Substitutions in a minibinder against an outer membrane beta-barrel protein

The target is an outer membrane protein beta-barrel domain-containing protein from the Bacteroidota/Chlorobiota group.

Target sequence: MKKSLLMLFTILLISNVNAQEEEKYSKVDFALEGMAGIAFGKNFTSFNVGGPSLLLNVNQKVKIGFGALPSFYIRDGKTGAKLGVAPRLDIKNWVFFVPFYHFDTTDEWLWSVGVGYKFHKK

Starting binder sequence: ESLAEFLLEYFESLLEMAVELIKRLRKEVSEGDESSRDDLADAIFFLKSVIANFEEFKEYFLDDN

Modelled complex:
Amino acid sequence: MKKSLLMLFTILLISNVNAQEEEKYSKVDFALEGMAGIAFGKNFTSFNVGGPSLLLNVNQKVKIGFGALPSFYIRDGKTGAKLGVAPRLDIKNWVFFVPFYHFDTTDEWLWSVGVGYKFHKK
Amino acid sequence: ESLAEFLLEYFESLLEMAVELIKRLRKEVSEGDESSRDDLADAIFFLKSVIANFEEFKEYFLDDN
Repeated sequence: MKKSLLMLFTILLISNVNAQEEEKYSKVDFALEGMAGIAFGKNFTSFNVGGPSLLLNVNQKVKIGFGALPSFYIRDGKTGAKLGVAPRLDIKNWVFFVPFYHFDTTDEWLWSVGVGYKFHKK
Repeated sequence: ESLAEFLLEYFESLLEMAVELIKRLRKEVSEGDESSRDDLADAIFFLKSVIANFEEFKEYFLDDN
């Protein structure tokens, strides 16, 4: 009944000092995967593609984290492009995200909810 | 295969929309609208991102058979 989690916790504490692991302490993956997505907010629709992300591996199928989402948007009938930042949940190839966008001119934050499909080799 | 056809049209449409957006923003900048410079930079970054994502899409479906 040894807890691999307890031993892993001890090792991870030591690893933080050395910073030599292929993953960070929380089993975080850096990912740059292709994706096609769509999101909706108040008077806002966006089409999203993949960008860099940091994902915590929950299990073999599920990851949680956040990432950047380059997006084309339609807001109040006007088109534009903007990089969104989104917490996200990956279940196999499906990505569920909440993109946030900052509009510098009006100093506004806008949030949206969306879904995407990411590309994997077989 | 119908998923592949849908995604092909998705990326081709985004490329077209990004190019049209950049054309509009370049015109606005040339007409003196300074606020459009930041928007133009964002649109160019988006275009580059779409191109990279489109290449990933093509590799994914090429390796599928």

Every structure and every change in binding described here is a computed prediction, not a measurement.

1. A18, in the binder's first helix, has no steady contact with the target. Does A18S improve recognition? Prediction: yes, recognition improves. The serine grazes target F72, and binder L14 now also rests against that ring. The benefit may come from a small shift in how the helix sits, since the serine itself touches so little. This candidate becomes the reference, the design to beat.

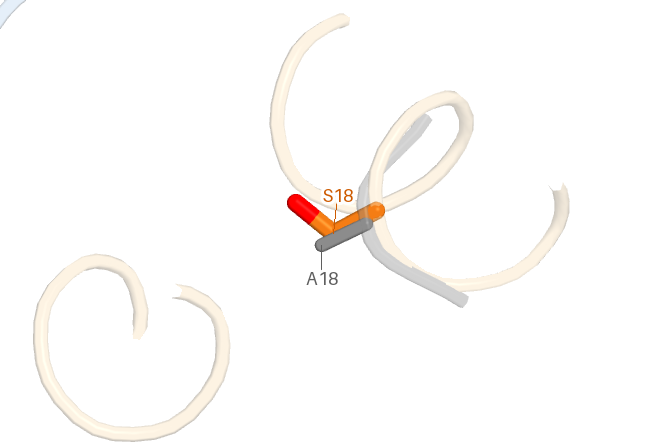
A18S, with the old side chain gray and the new one orange; target residues, blue in close-ups, are too distant to be drawn here. Each close-up shows one of several predicted models, with close polar atoms joined by dashes; the discussion ignores those that don't recur across predictions.

2. In the second helix, binder A43 brushes target A81, while binder N53 lies against target V49 and G50 and hydrogen-bonds to the backbone of M35 and G50. If A43N and N53G were the only differences from the reference, would binding remain the same? Prediction: no, it would decrease sharply. N43 fits more closely against target A81, but G53 only skims target F119, and the salt bridge from binder D42 to target K82 disappears. Lost hydrogen bonds and glycine's tendency to loosen helices are plausible causes, though A43N may contribute.

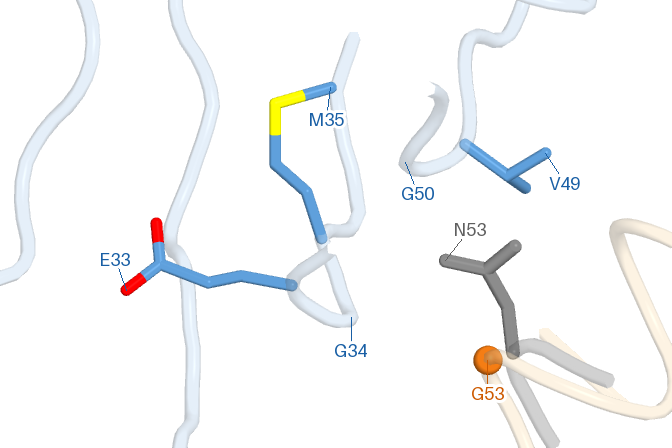
N53G beside target M35, V49 and G50.

3. Binder R24 hydrogen-bonds to target T79, close to the like charge of K78, and binder F61 leans on target F119. Would a candidate with R24N and F61V bind better or worse than the reference? Prediction: worse; binding drops. Neither new residue keeps a steady contact, and binder L14 leaves target F72. Both side chains are probably too short to reach their former partners.

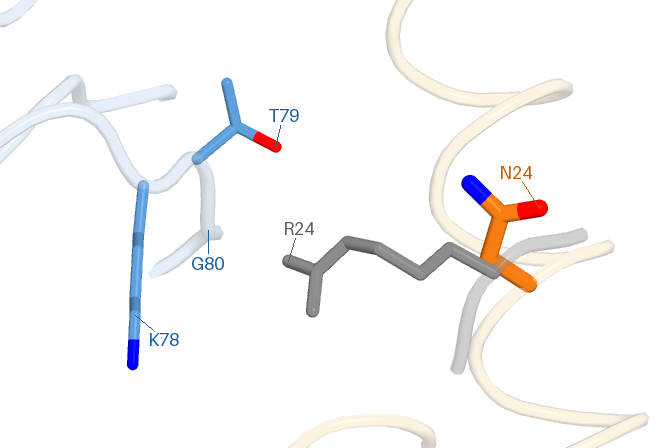
R24N with target K78, T79 and G80.

4. Binder M17 sits against target F72, and binder E56 against target G34 and F119. Would M17Q and E56I be worth keeping? Prediction: yes, binding improves with them. Q17 retains the contact with target F72, while I56 keeps the glutamate's partners and adds target H120 and K121. Binder Y10 also settles onto target G37. Isoleucine plausibly suits the surface around an aromatic ring better than a charged carboxylate does, although the pair is tested together. Both substitutions enter the reference.

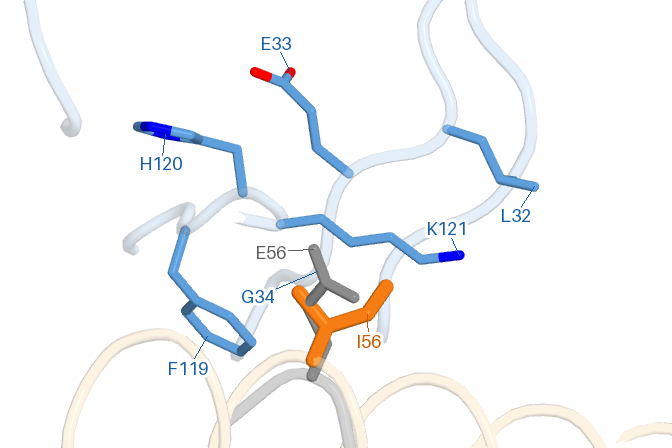
E56I with target G34, F119, H120 and K121.

5. Binder Y10 covers target A36, G37 and F47 and hydrogen-bonds to the backbone of G37 and N48. Its neighbor F11 meets target A36 and F119. Do Y10V and F11K improve recognition? Prediction: no, recognition worsens greatly. Neither replacement holds a steady contact. Valine lacks tyrosine's reach and hydroxyl, and lysine brings charge to a nonpolar patch, so either could account for much of the loss.

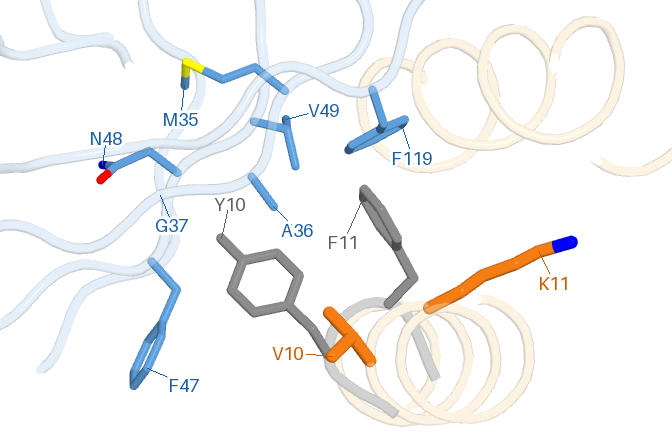
Y10V and F11K with target A36, G37, F47, N48 and F119.

6. Binder L7 lightly touches target A36, and binder D63, in a loop, just reaches target K122. With L7F and D63Q as the only differences, would binding stay the same? Prediction: no, it would decrease. F7 spreads over target A36, Y117 and F119, while Q63 has no stable partner. Binder Y10, F11 and I56 each give up some packing, suggesting that the larger ring may gain its contacts at the expense of other residues.

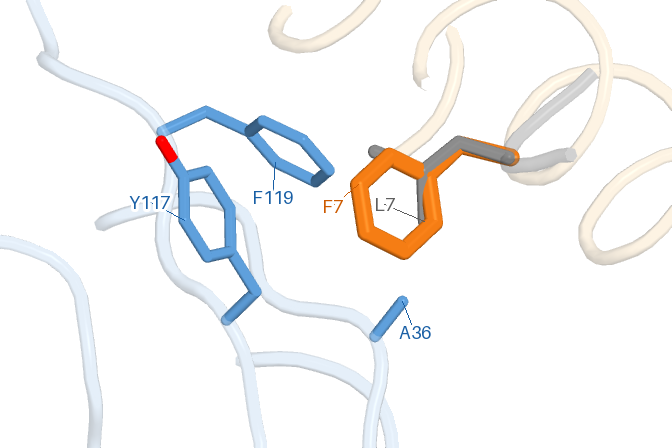
L7F with target A36, Y117 and F119.

7. Binder R24 hydrogen-bonds to both the backbone and side chain of target T79, and binder Y60 rests on target F119 and H120. Is binding better or worse with R24L and Y60T? Prediction: worse; binding falls. T60 stays on target F119 and forms a hydrogen bond to the H120 backbone, but L24 loses hold of the target. The new bond apparently cannot make up for removing the arginine's bonds and the tyrosine's ring.

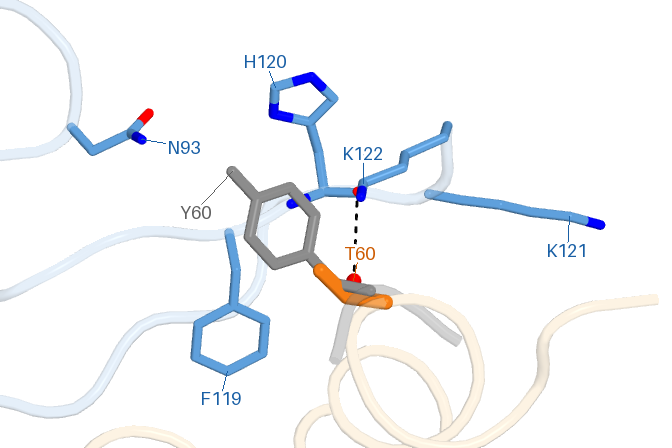
Y60T with target F119, H120, K121 and K122.

8. Binder A43 makes only glancing contact with target A81, while binder F61 nestles against target Y117 and F119. Would A43S and F61Y be worth adopting? Prediction: no, binding declines with them. S43 remains marginal. Y61 keeps target F119 and hydrogen-bonds to the H120 backbone, but leaves Y117. Each substitution adds a hydroxyl, and the cost of accommodating these polar groups may exceed what the new bond returns.

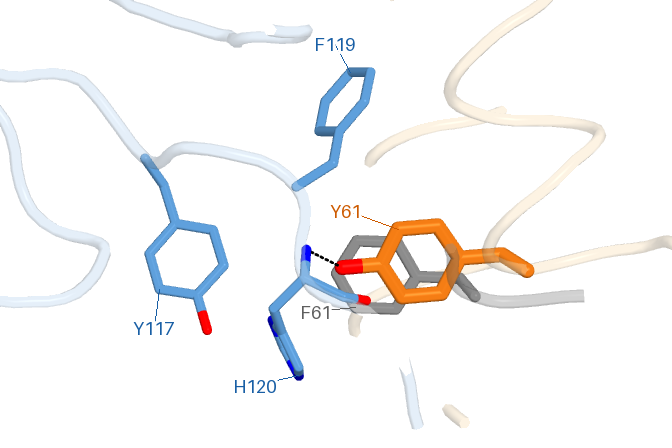
F61Y with target Y117, F119 and H120.

9. Binder Q17 touches target F72, and binder F46 sits among target V49, P70, S71, F72 and A81. Do Q17Y and F46Y confer better recognition? Prediction: no, recognition becomes far worse. Y17 adds hydrogen bonds to the backbone of target Y73 and G80. Y46 trades target V49 and S71 for K82 and L83, binder L14 leaves target F47, and binder D42 loses its salt bridge. The added bulk seems to push the binder into a poorer fit despite the new bonds.

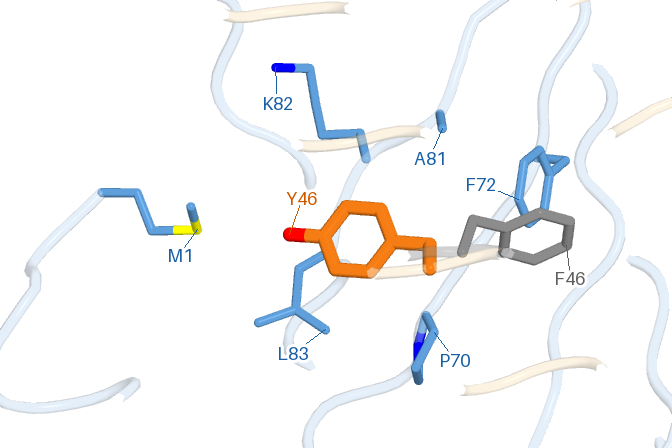
F46Y with target P70, F72, A81, K82 and L83, the old binder overlaid on the new pose.

10. Binder F46 occupies that same patch around target P70 and F72, and the backbone of binder E59 hydrogen-bonds to target K122. Would binding be unchanged by F46D and E59D? Prediction: no, it would fall steeply. The candidate cannot be placed reliably on the target, so its contacts are unknown. Swapping a large ring for a small charged group on a mostly nonpolar surface is the likelier cause, though the substitutions are not separated.

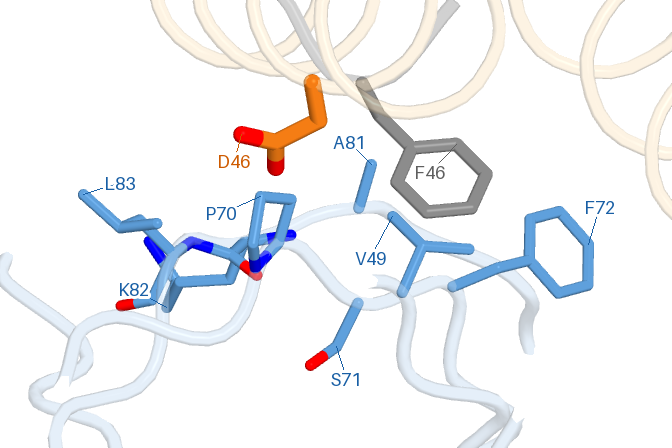
F46D overlaid on the earlier design's pose, with target V49, P70, S71, F72 and A81.

11. Binder R24 bonds to target T79, and binder I56 contacts target G34, F119, H120 and K121. Would a candidate carrying R24H and I56N bind better or worse? Prediction: much worse; binding drops heavily. H24 finds no lasting partner, and N56 retains only target G34 and F119. Losing hydrogen bonds at one site and nonpolar packing at another probably compounds the damage.

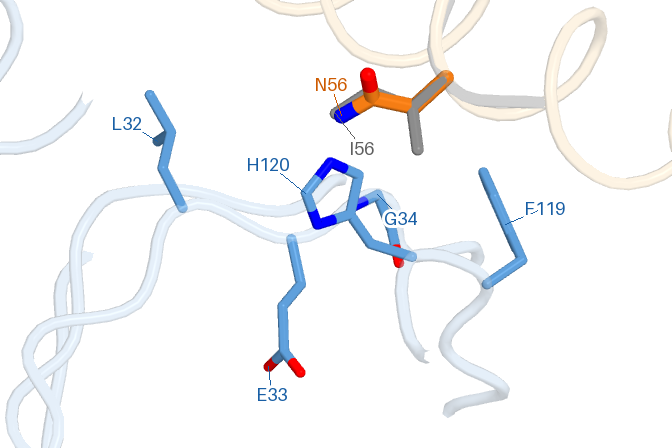
I56N with target G34, F119 and H120, the old binder overlaid on the new pose.

12. Binder L7 grazes target A36, and binder F57 presses on target F119. Would L7R and F57I be worth keeping? Prediction: no, binding declines. Both new residues contact target F119, but binder L3 slips from target Y117, binder F45 leaves target P70, and binder Y10 no longer lies against target G37. A long charged side chain and a lost aromatic ring may together disturb the fit on this nonpolar surface.

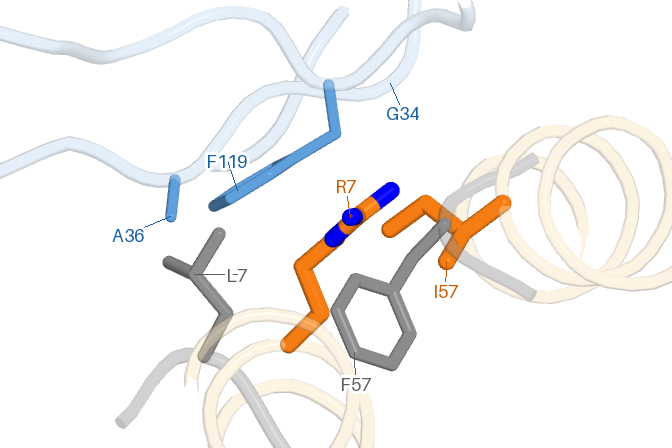
F57I and L7R with target G34, A36 and F119.

13. Binder L7 still only brushes target A36, and binder E9 has no steady target contact. Do L7I and E9R improve recognition? Prediction: yes, recognition improves. I7 now sits against target A36 as binder F11 leaves it, and binder E59 gains contact with target K121. Isoleucine's branching may fit this spot well. R9 stays off the target, so the contacts do not explain any part it plays. Both substitutions join the reference.

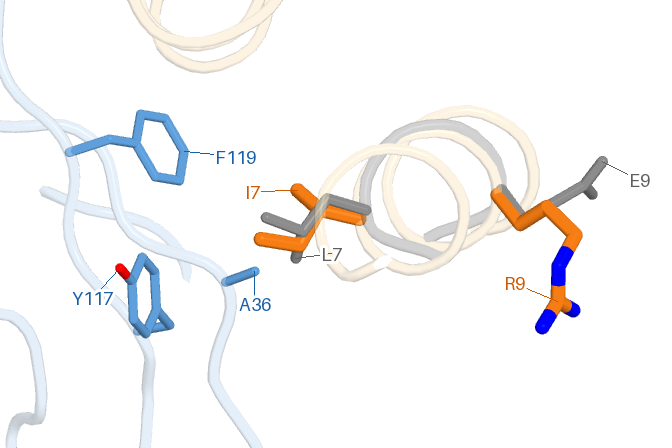
L7I and E9R with target A36, Y117 and F119.

14. Binder Q17 rests on target F72, and binder L21 spans target F72, G80 and A81. If only Q17E and L21I differed from the reference, would binding hold steady? Prediction: no, it would decrease. E17 still meets target F72, but I21 no longer reaches target A81, and binder F61 leaves target Y117. A negative charge against an aromatic ring, the altered shape at position 21, or both could be responsible.

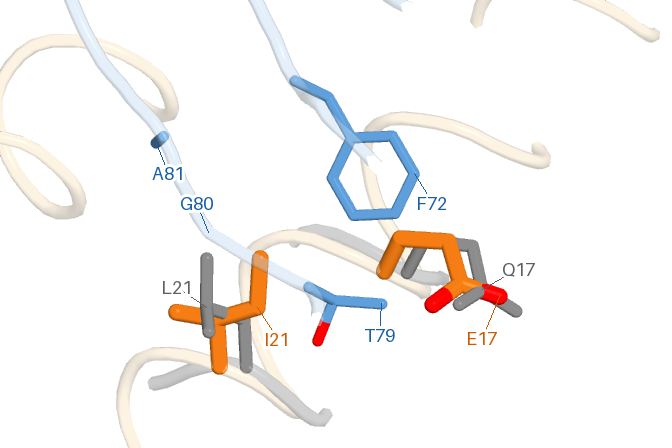
L21I and Q17E with target F72, T79, G80 and A81.

15. Binder I7 contacts target A36, and binder Q17 contacts target F72. Is binding better or worse with I7L and Q17M, which restore the starting residues? Prediction: neither, it is about the same. L7 only skims target A36 and Y117, binder F11 returns to target A36, and M17 keeps target F72. Unless the two reversions offset each other, this hints that E56I and E9R matter more than their companions in the earlier gains. The reference is unchanged.

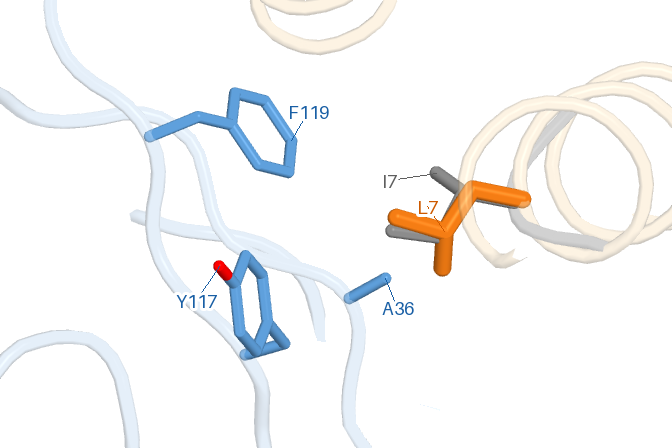
I7L with target A36, Y117 and F119.

16. Binder E59 lies along target K121 and hydrogen-bonds to the backbone of K122. Would E59Q be worth adopting? Prediction: not especially; binding barely changes. Q59 makes only faint contact with those lysines, which suggests that the glutamate's interactions with this end of the target add little. The reference keeps E59.

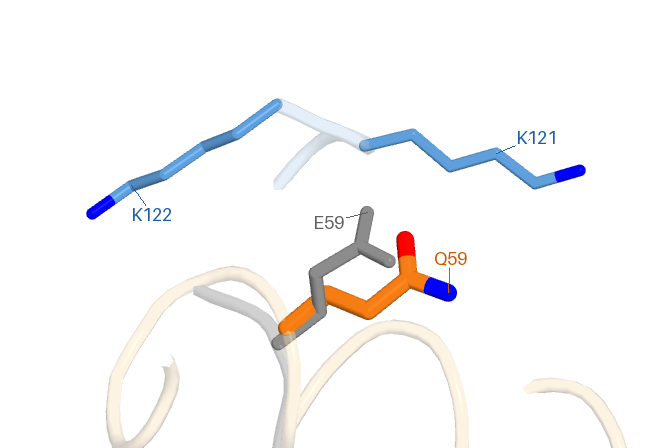
E59Q with target K121 and K122.

The best design overall is candidate 13, which carries L7I, E9R, M17Q, A18S and E56I. It is predicted to bind far better than the starting design, and its interface is modelled with confidence.

Final binder sequence: ESLAEFILRYFESLLEQSVELIKRLRKEVSEGDESSRDDLADAIFFLKSVIANFEIFKEYFLDDN

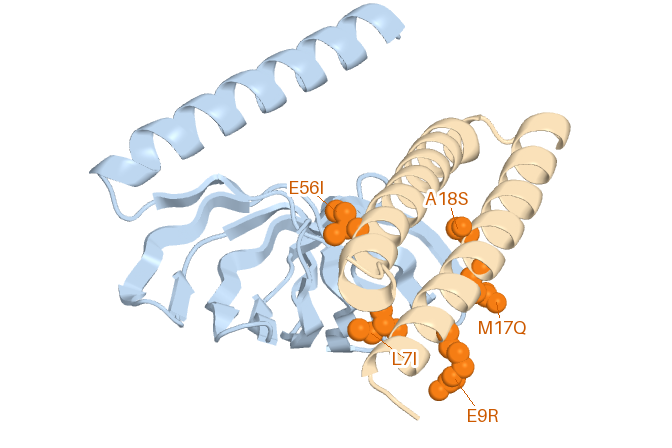
The whole final complex, with the target pale blue, the binder pale orange and the side chains that differ from the start as orange spheres.

The predictions favor a binder that lays nonpolar side chains across the target's strands and secures them with hydrogen bonds to the target backbone. Aromatic residues appear central: binder Y10 on target A36, G37 and F47, binder F46 around target P70 and F72, and binder F11, F57, Y60 and F61 around target F119. Aliphatic binder residues L14, L21 and I56 extend that surface. The favored polar residues are binder R24, long enough to bond to target T79, and binder N53, which bonds to target M35 and G50. Most of this evidence comes from paired substitutions, so the individual roles are inferred.

On the binder's first helix, the predictions favor serine over alanine at 18, accept isoleucine or leucine at 7 and glutamine or methionine at 17, and may favor arginine at 9. They argue against shortening the hydrogen-bonding side chains, placing charge on the nonpolar patches, and adding bulk or hydroxyls that gain new contacts while displacing existing ones.